Client: The target is a carboxylic ester hydrolase from leotiomyceta: MPSSLMLSLAFWASGALAQQSVWGQCGGIGWNGPTSCASGSCCVTQNPWYSQCLPGNSCGGGGSGPASTSTRTTAAQITTTTTTTVATPSSPVPAGSLQQVSNFGTNPTSIQMFIYVPVKVAQNPAIIVALHPCGGSAQQFYGSMKLSSYADSNGFIVIYPQTTQYSNCWDVNNPGSLTHGGSGDATGIISMINFTLSKFNGNKDKVFVMGASSGAMMTNVMVGSYPDVFEAGASYSGVAFACLAGSTTPPTPMGSNQTCAQGLQHTPEQWAAYVRNAYPGYSGKRPRMQVIHGLADTLVRPQCGYEQLKQWSAVLGLTNTNNGTNPAAGSQYNQINYGDGSKLVGYFGQGVGHYAPPNEPVMLKFFGLI

The starting binder is: QEMEEIRAEFLQILDNFSEMSGLFTKEMKKKFRKFIKDFNKEAKKGNKKKLKELLEEMKSALI

Predicted complex (target, then binder):
Amino acid sequence: MPSSLMLSLAFWASGALAQQSVWGQCGGIGWNGPTSCASGSCCVTQNPWYSQCLPGNSCGGGGSGPASTSTRTTAAQITTTTTTTVATPSSPVPAGSLQQVSNFGTNPTSIQMFIYVPVKVAQNPAIIVALHPCGGSAQQFYGSMKLSSYADSNGFIVIYPQTTQYSNCWDVNNPGSLTHGGSGDATGIISMINFTLSKFNGNKDKVFVMGASSGAMMTNVMVGSYPDVFEAGASYSGVAFACLAGSTTPPTPMGSNQTCAQGLQHTPEQWAAYVRNAYPGYSGKRPRMQVIHGLADTLVRPQCGYEQLKQWSAVLGLTNTNNGTNPAAGSQYNQINYGDGSKLVGYFGQGVGHYAPPNEPVMLKFFGLI
Amino acid sequence: QEMEEIRAEFLQILDNFSEMSGLFTKEMKKKFRKFIKDFNKEAKKGNKKKLKELLEEMKSALI
Repeated sequence: MPSSLMLSLAFWASGALAQQSVWGQCGGIGWNGPTSCASGSCCVTQNPWYSQCLPGNSCGGGGSGPASTSTRTTAAQITTTTTTTVATPSSPVPAGSLQQVSNFGTNPTSIQMFIYVPVKVAQNPAIIVALHPCGGSAQQFYGSMKLSSYADSNGFIVIYPQTTQYSNCWDVNNPGSLTHGGSGDATGIISMINFTLSKFNGNKDKVFVMGASSGAMMTNVMVGSYPDVFEAGASYSGVAFACLAGSTTPPTPMGSNQTCAQGLQHTPEQWAAYVRNAYPGYSGKRPRMQVIHGLADTLVRPQCGYEQLKQWSAVLGLTNTNNGTNPAAGSQYNQINYGDGSKLVGYFGQGVGHYAPPNEPVMLKFFGLI
Repeated sequence: QEMEEIRAEFLQILDNFSEMSGLFTKEMKKKFRKFIKDFNKEAKKGNKKKLKELLEEMKSALI
């Protein structure tokens, strides 16, 4: 009666049969494990990256629904393999393609500068700084937007800074970036702006900043710490200035304040004090802000969008005047106006997740560049 | 109960990554595949503490 030995041998041999247990992963991009599920379960696609064996008896066609046909075409994968040439401060910066600049001034955190100069650059060009999300790059952010096409049509320059430390996240918790004249990533970004203003006779009154996720958080940092540099900013899925302050430095994945991303609330006075403390005694004009956030954002909760509006409205001395829609922003977006809407506006997207795609026409109109 | 919350959070992270995948470097995509592999490994063991640590680590890498 030693049936246990045969079961043991069959069990070890069945490990080679490539059949996934119930609840185990059975598919997804980059998956090279079992794609068949144990009897009594079906492989169900959850998203493009993950399929799971779920209990069930009817596994028609492998149990995968052709549920979502992504209409995002691989043709958007234009293989402009940009051979990025590293330019020195004395060398020309070629127009019409993304270029790296290696010596642009003070850079205490060793961030990288990429720049797009349109062929038909304006004589006194405006400058937009575009800040990538965590895990991103200047090249990917450049390729993901139509901002360079608008630069071609309108003659402005786009700077694409690239952070390389801490999983390519910006140092938005760092006192050095949260302080005017400090020594964080913000210092290098200011150096890039100064280099570009000097090199191209840029318009110092038309310097703007935008970003997504970590780059949106850094957008708020730049606007708060350098109110004398920026005319306006646009934050896509960000958090308020200094929301991550109190995390350990330097910024790391473990140094981020998860309470912040969950919708940490402060009073208007507390939020404004953080901004004012970045540059004590500053009494000049404050930058205008556009805040964009998805109402379905589960990574950076929608409350973070409302907290940005609370902060900037307190800093700017503005009140919410009306709410409405803007057909150009998309029918899913609610619009929140402060004052006459020209200095502070929020767009909150019903059904929009953490990725709130940049809307270049709406943003550029807010900046006054189109 | 707790495992259901962990699984729901894991699937939310996967959805967020899928939405943003065109913005990520090859190195970040590799980190994400490792995250899925490590999550599967610890889920098989039922190690709730480690699963929560993996979720927080991945979320932190995205913000």

Consultant: All structures and binding effects here are computed, not measured.

Client: What do the binder changes L14V, N16I and S60I do?

Consultant: That candidate is expected to be a weaker binder. In helix 1, V14 only grazes target Y50, where leucine packed, and I16 trades a hydrogen bond to target T298 for contact with L299 and H354. In helix 3, I60 loses serine's hydrogen bonds to target S256 and Q258. The effects can't be separated.

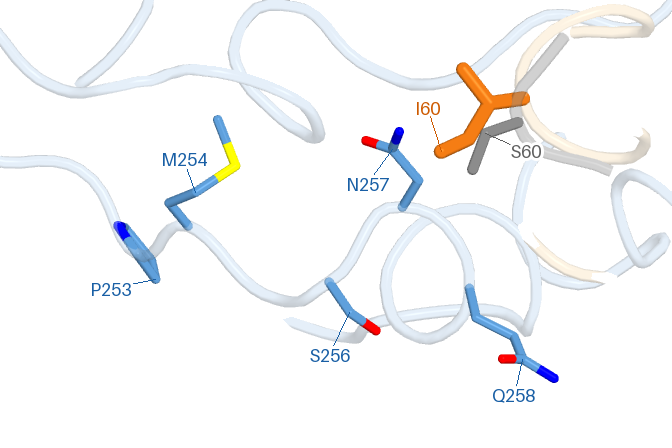
S60I near target P253, S256 and Q258, with the old side chain gray, the new orange and target residues blue. Throughout, dashed lines are the polar contacts of just the one model drawn; the description keeps to bonds found in a majority of the models.

Client: What about I36M, in helix 2?

Consultant: It is far less likely to bind, by the model. Binder I36 rests against target Y50, while the methionine version has no reliable placement. The site may prefer a compact, branched side chain.

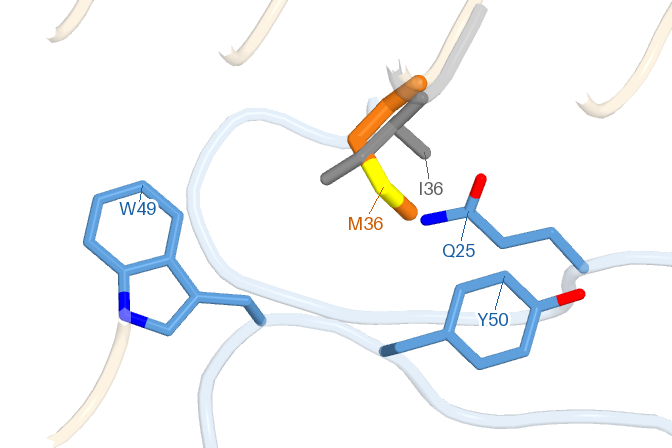
I36M laid onto the earlier pose, beside target Q25, W49 and Y50.

Client: And K44E, S60I and I63L?

Consultant: Together they are computed to be favorable, and become the baseline. Terminal L63 keeps isoleucine's contacts with target M217 and L299, adds C134, P253 and M254, and hydrogen-bonds through its backbone to C134, S213 and S214. Binder I60 exchanges serine's hydrogen bonds for packing against target M254, while position 44 in helix 2 has no steady contact either way. A snugger hydrophobic fit may explain the gain.

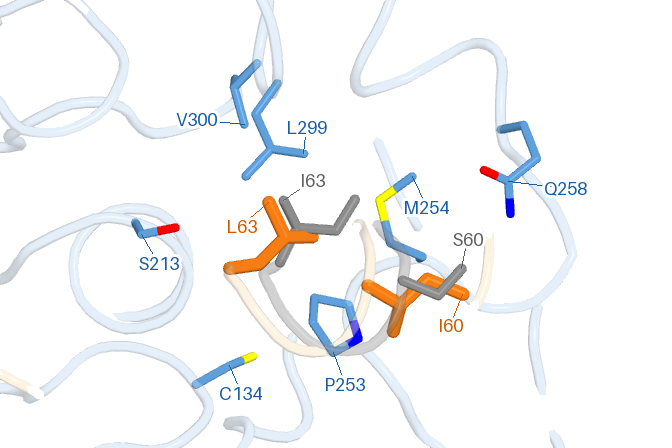
I63L and S60I among target C134, S213, M254 and L299.

Client: How do S18E, E56H and L63S fare?

Consultant: A much weaker binder is expected. S63 retains backbone bonds to target S213 and S214 but loses all of leucine's packing, plausibly the main cost. In helix 3, H56 gains a hydrogen bond to target Q258, while E18 in helix 1 loses serine's faint contacts.

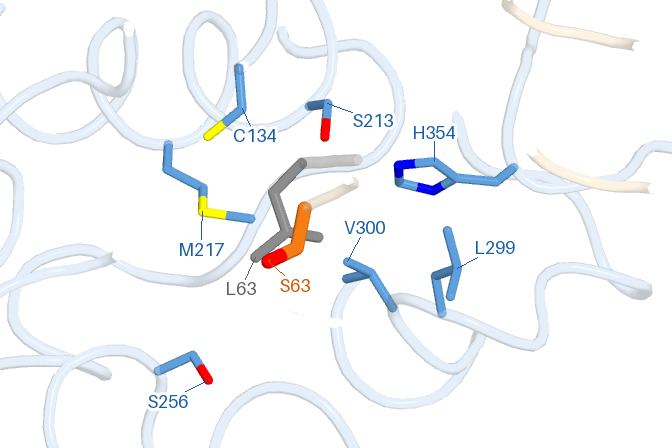
L63S near target S213, M217 and L299.

Client: What does I36M do on this baseline?

Consultant: It is again computed to be strongly unfavorable, with no dependable pose. Here I36 only brushes target Q25, W49 and Y50, so contacts don't explain the size of the penalty.

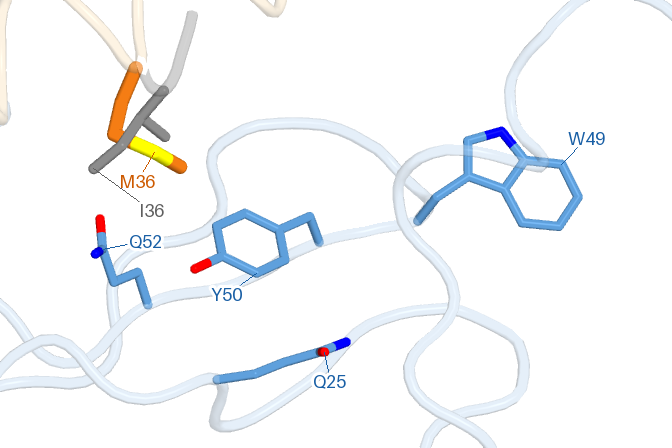
I36M beside target Q25, W49, Y50 and Q52.

Client: What about L14M, L23Q and F24K?

Consultant: By the model, binding is far less likely, and the candidate can't be placed reliably. In the baseline, L14 meets target Y50, L23 in helix 1 meets target A75, P133 and Y355, and loop residue F24 covers target G135. Polar replacements at 23 and 24 probably suit these surfaces poorly.

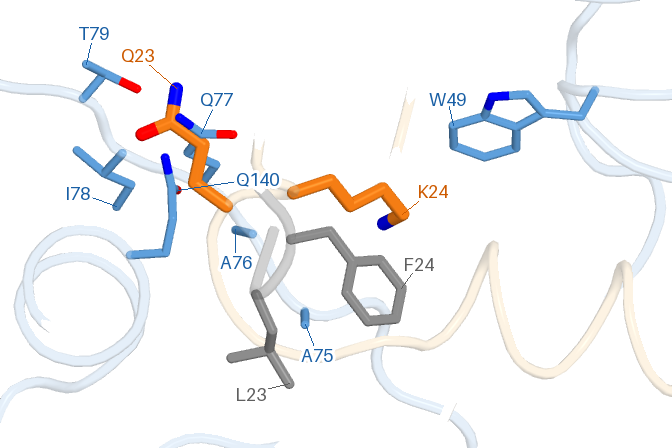
L23Q and F24K laid onto the earlier pose, near target W49, A75 and Q140.

Client: And L14V alone?

Consultant: It is computed to be about neutral, so the baseline keeps L14. The smaller valine still reaches target Y50, and its backbone gains a hydrogen bond to target N47, without a net benefit.

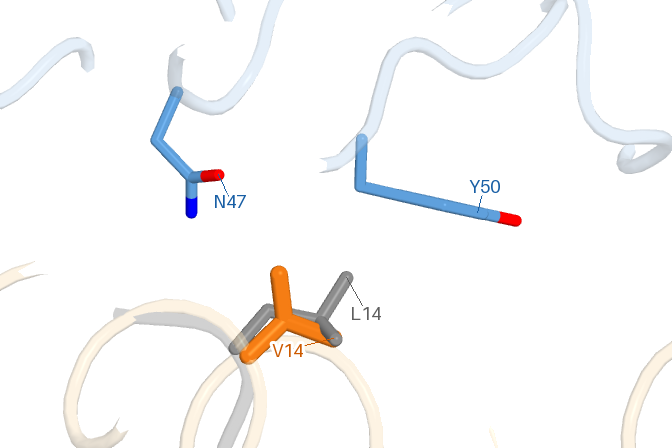
L14V beside target N47 and Y50.

Client: What happens with F10L, M20I and R33E?

Consultant: This candidate is expected to be a far weaker binder, and has no trustworthy pose. In the baseline's helix 1, F10 lies against target Y50 and M20 against target P133 and H354; R33 in helix 2 skims target I29 and G30. Reshaping the hydrophobic side chains may spoil the fit.

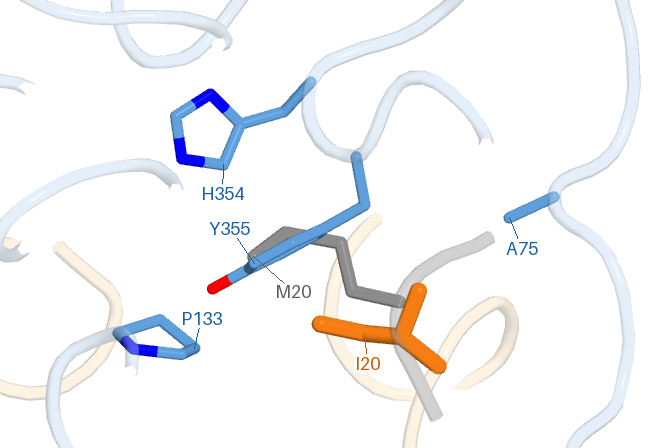
M20I near target P133, H354 and Y355.

Client: How about Q12D, in helix 1?

Consultant: It is more likely to bind, by the model, and joins the baseline. Glutamine simply leaned on target T298; aspartate also hydrogen-bonds to it, as binder N16 now does again. A short carboxylate seems well suited to that threonine, although binder L63 loses some packing.

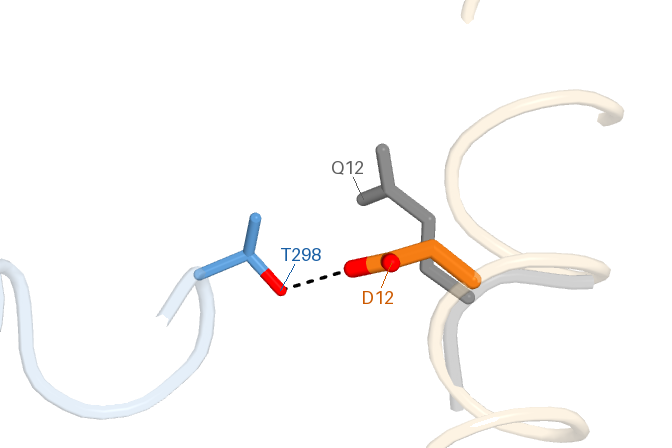
Q12D beside target T298.

Client: What do L14V, F24L and M28N give?

Consultant: The combination is computed to be unfavorable. V14 still touches target Y50, and L24 and N28 still touch target G135, with N28 in helix 2 adding a hydrogen bond. But the binder shifts, parting its D15 from target N47 and its F17 from target W49, which may outweigh that bond.

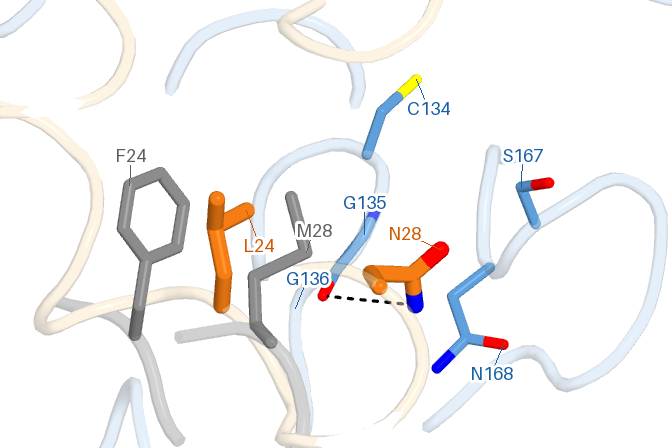
F24L and M28N around target G135, G136 and S167.

Client: And L14V, E19D and F24L?

Consultant: A stronger binder is expected, and all three changes enter the baseline. In helix 1, E19 hardly reached target Y355, whereas D19 forms a salt bridge with target R72 and a backbone hydrogen bond with A75. V14 and L24 preserve their predecessors' packing, and V14's backbone bonds to target N47. The salt bridge is a plausible cause, though it isn't isolated.

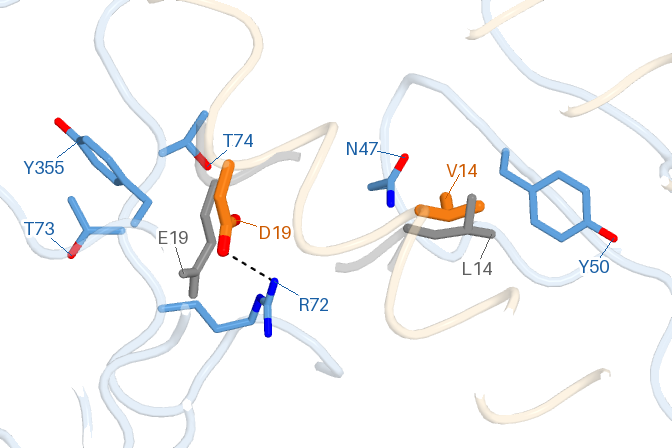
E19D and L14V with target N47, Y50, R72 and Y355.

Client: What about D15N, M28N and I36M?

Consultant: Binding becomes much less likely, by the model. In helix 1, N15 loses aspartate's hydrogen bonds to target Q46 and N47. N28 bonds to target G135 and M36 contacts target Q46 and Y50, but the pose moves and binder F17 leaves target W49. Methionine can thus fit, perhaps only by displacing the binder.

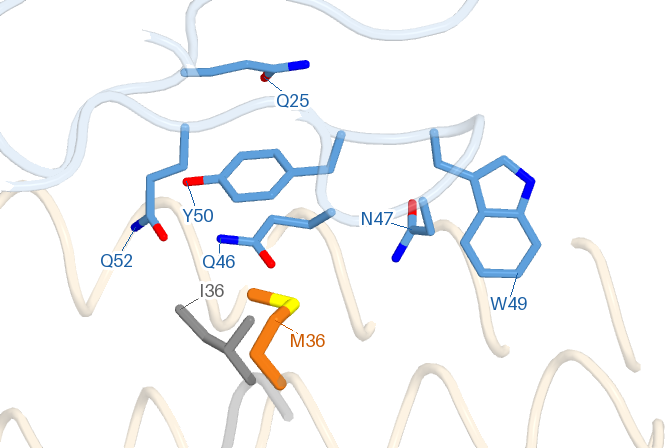
I36M near target Q46, W49 and Y50.

Client: How do D15Y, L23R and K29I do?

Consultant: They are computed to be highly unfavorable, leaving no credible pose. They remove the side chains behind D15's hydrogen bonds and, in helix 2, K29's bond to target Q77. Arginine also puts charge where L23 met target P133, F141 and Y355, probably a poor match.

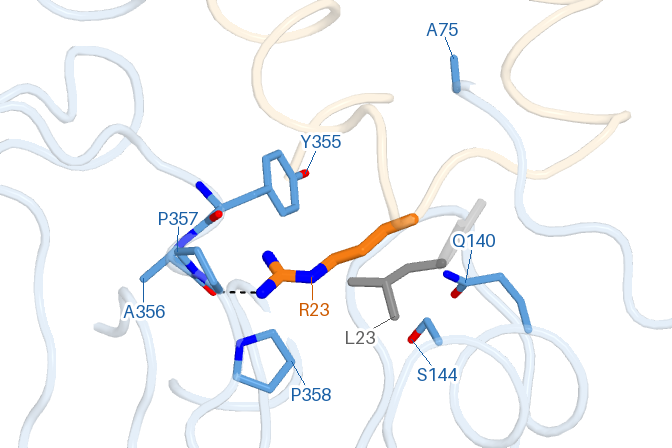
L23R near target A75, S144 and Y355.

Client: And F10L, D15A and L23I?

Consultant: This is expected to be a weaker binder. L10 keeps contact with target Y50, but A15 cannot make aspartate's hydrogen bonds, and I23 swaps target A75 and F141 for S144. The binder shifts, possibly because position 15 no longer anchors it.

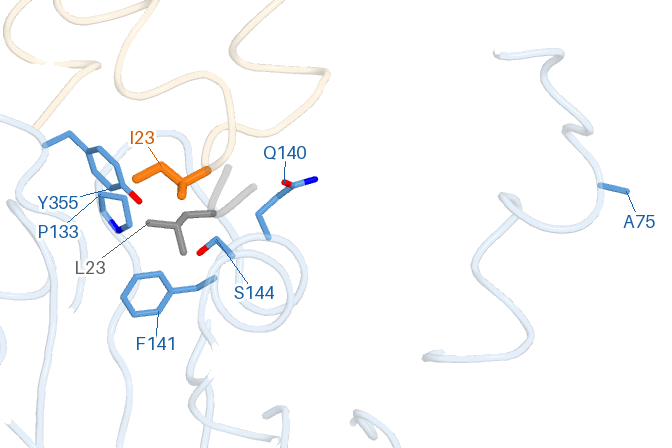
L23I among target P133, F141, S144 and Y355.

Client: What comes of D12S, F17I and D19E?

Consultant: The model makes this candidate far less likely to bind, with no convincing placement. In the baseline, D12 bonds to target T298, F17 presses on target W49, and D19 pairs with target R72. Losing the aromatic ring or altering either aspartate could be responsible.

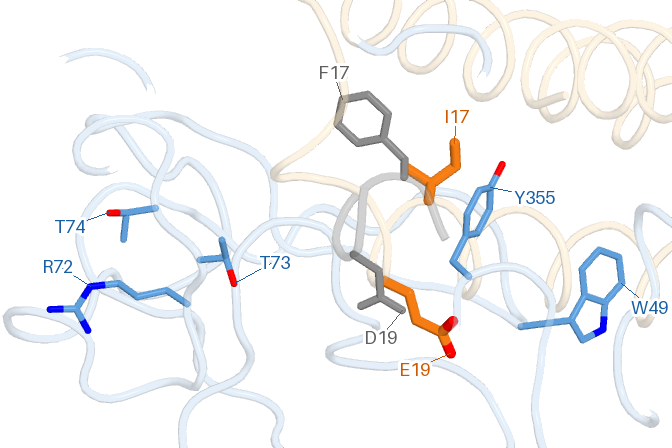
D19E and F17I near target W49, R72 and Y355.

Client: What about F10Y?

Consultant: It is computed to be unfavorable. The ring still meets target Y50, but the pose moves, breaking the bonds from binder V14 to target N47 and from binder D15 to target Q46. The added hydroxyl seems hard to accommodate.

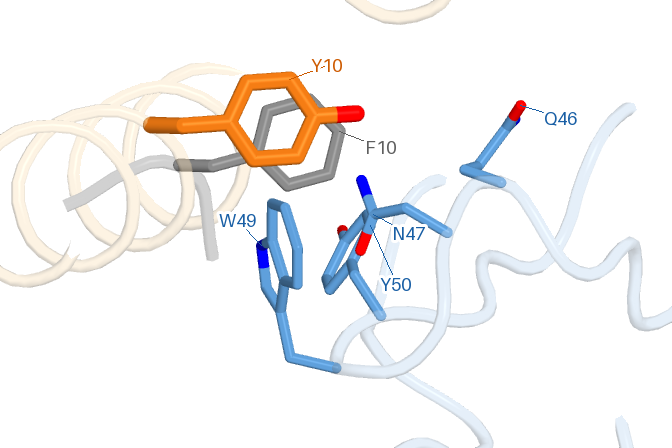
F10Y beside target Q46, N47, W49 and Y50.

Client: And R7L, V14Y and D19Y?

Consultant: A far weaker binder is expected, and its position is unresolved. These helix 1 residues previously met target W23, Y50 and R72, respectively. Tyrosine cannot replace the salt bridge at 19, and its bulk may crowd position 14.

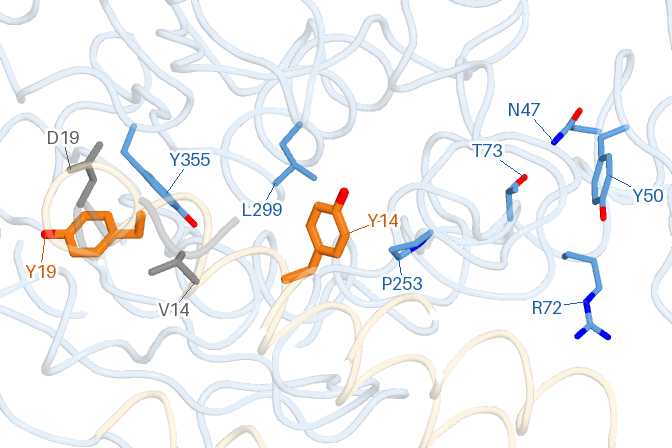
D19Y and V14Y near target N47, Y50, R72 and Y355.

Client: Which design comes out best overall?

Consultant: The one carrying Q12D, L14V, E19D, F24L, K44E, S60I and I63L. By the model, it is far more likely to bind than the start, and its interface is confidently predicted: QEMEEIRAEFLDIVDNFSDMSGLLTKEMKKKFRKFIKDFNKEAEKGNKKKLKELLEEMKIALL

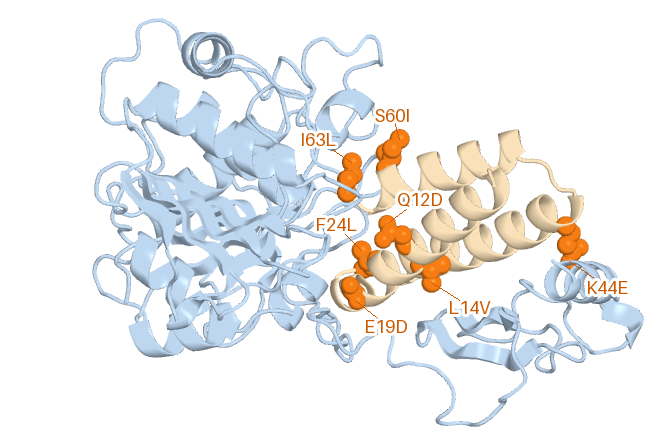
The final complex, with the target pale blue, the binder pale orange and side chains that differ from the start as orange spheres.

Client: What does this target want from a binder?

Consultant: The predictions favor short acidic side chains along helix 1: D12 for target T298, D15 for target Q46 and N47, and D19 for target R72. Of these, only D12 has its benefit isolated.

They also favor hydrophobic packing. Binder F10, F17, I36 and either valine or leucine at 14 gather around target W49 and Y50. Binder L23 suits target P133, F141 and Y355. At the tail, I60 meets target M254, while L63 meets target M217 and offers backbone hydrogen bonds.

They disfavor methionine at 36 and tyrosine at 10. Less certainly, since the changes come in groups, they argue against polar residues at 23 or 63, asparagine at 28, and replacing D15.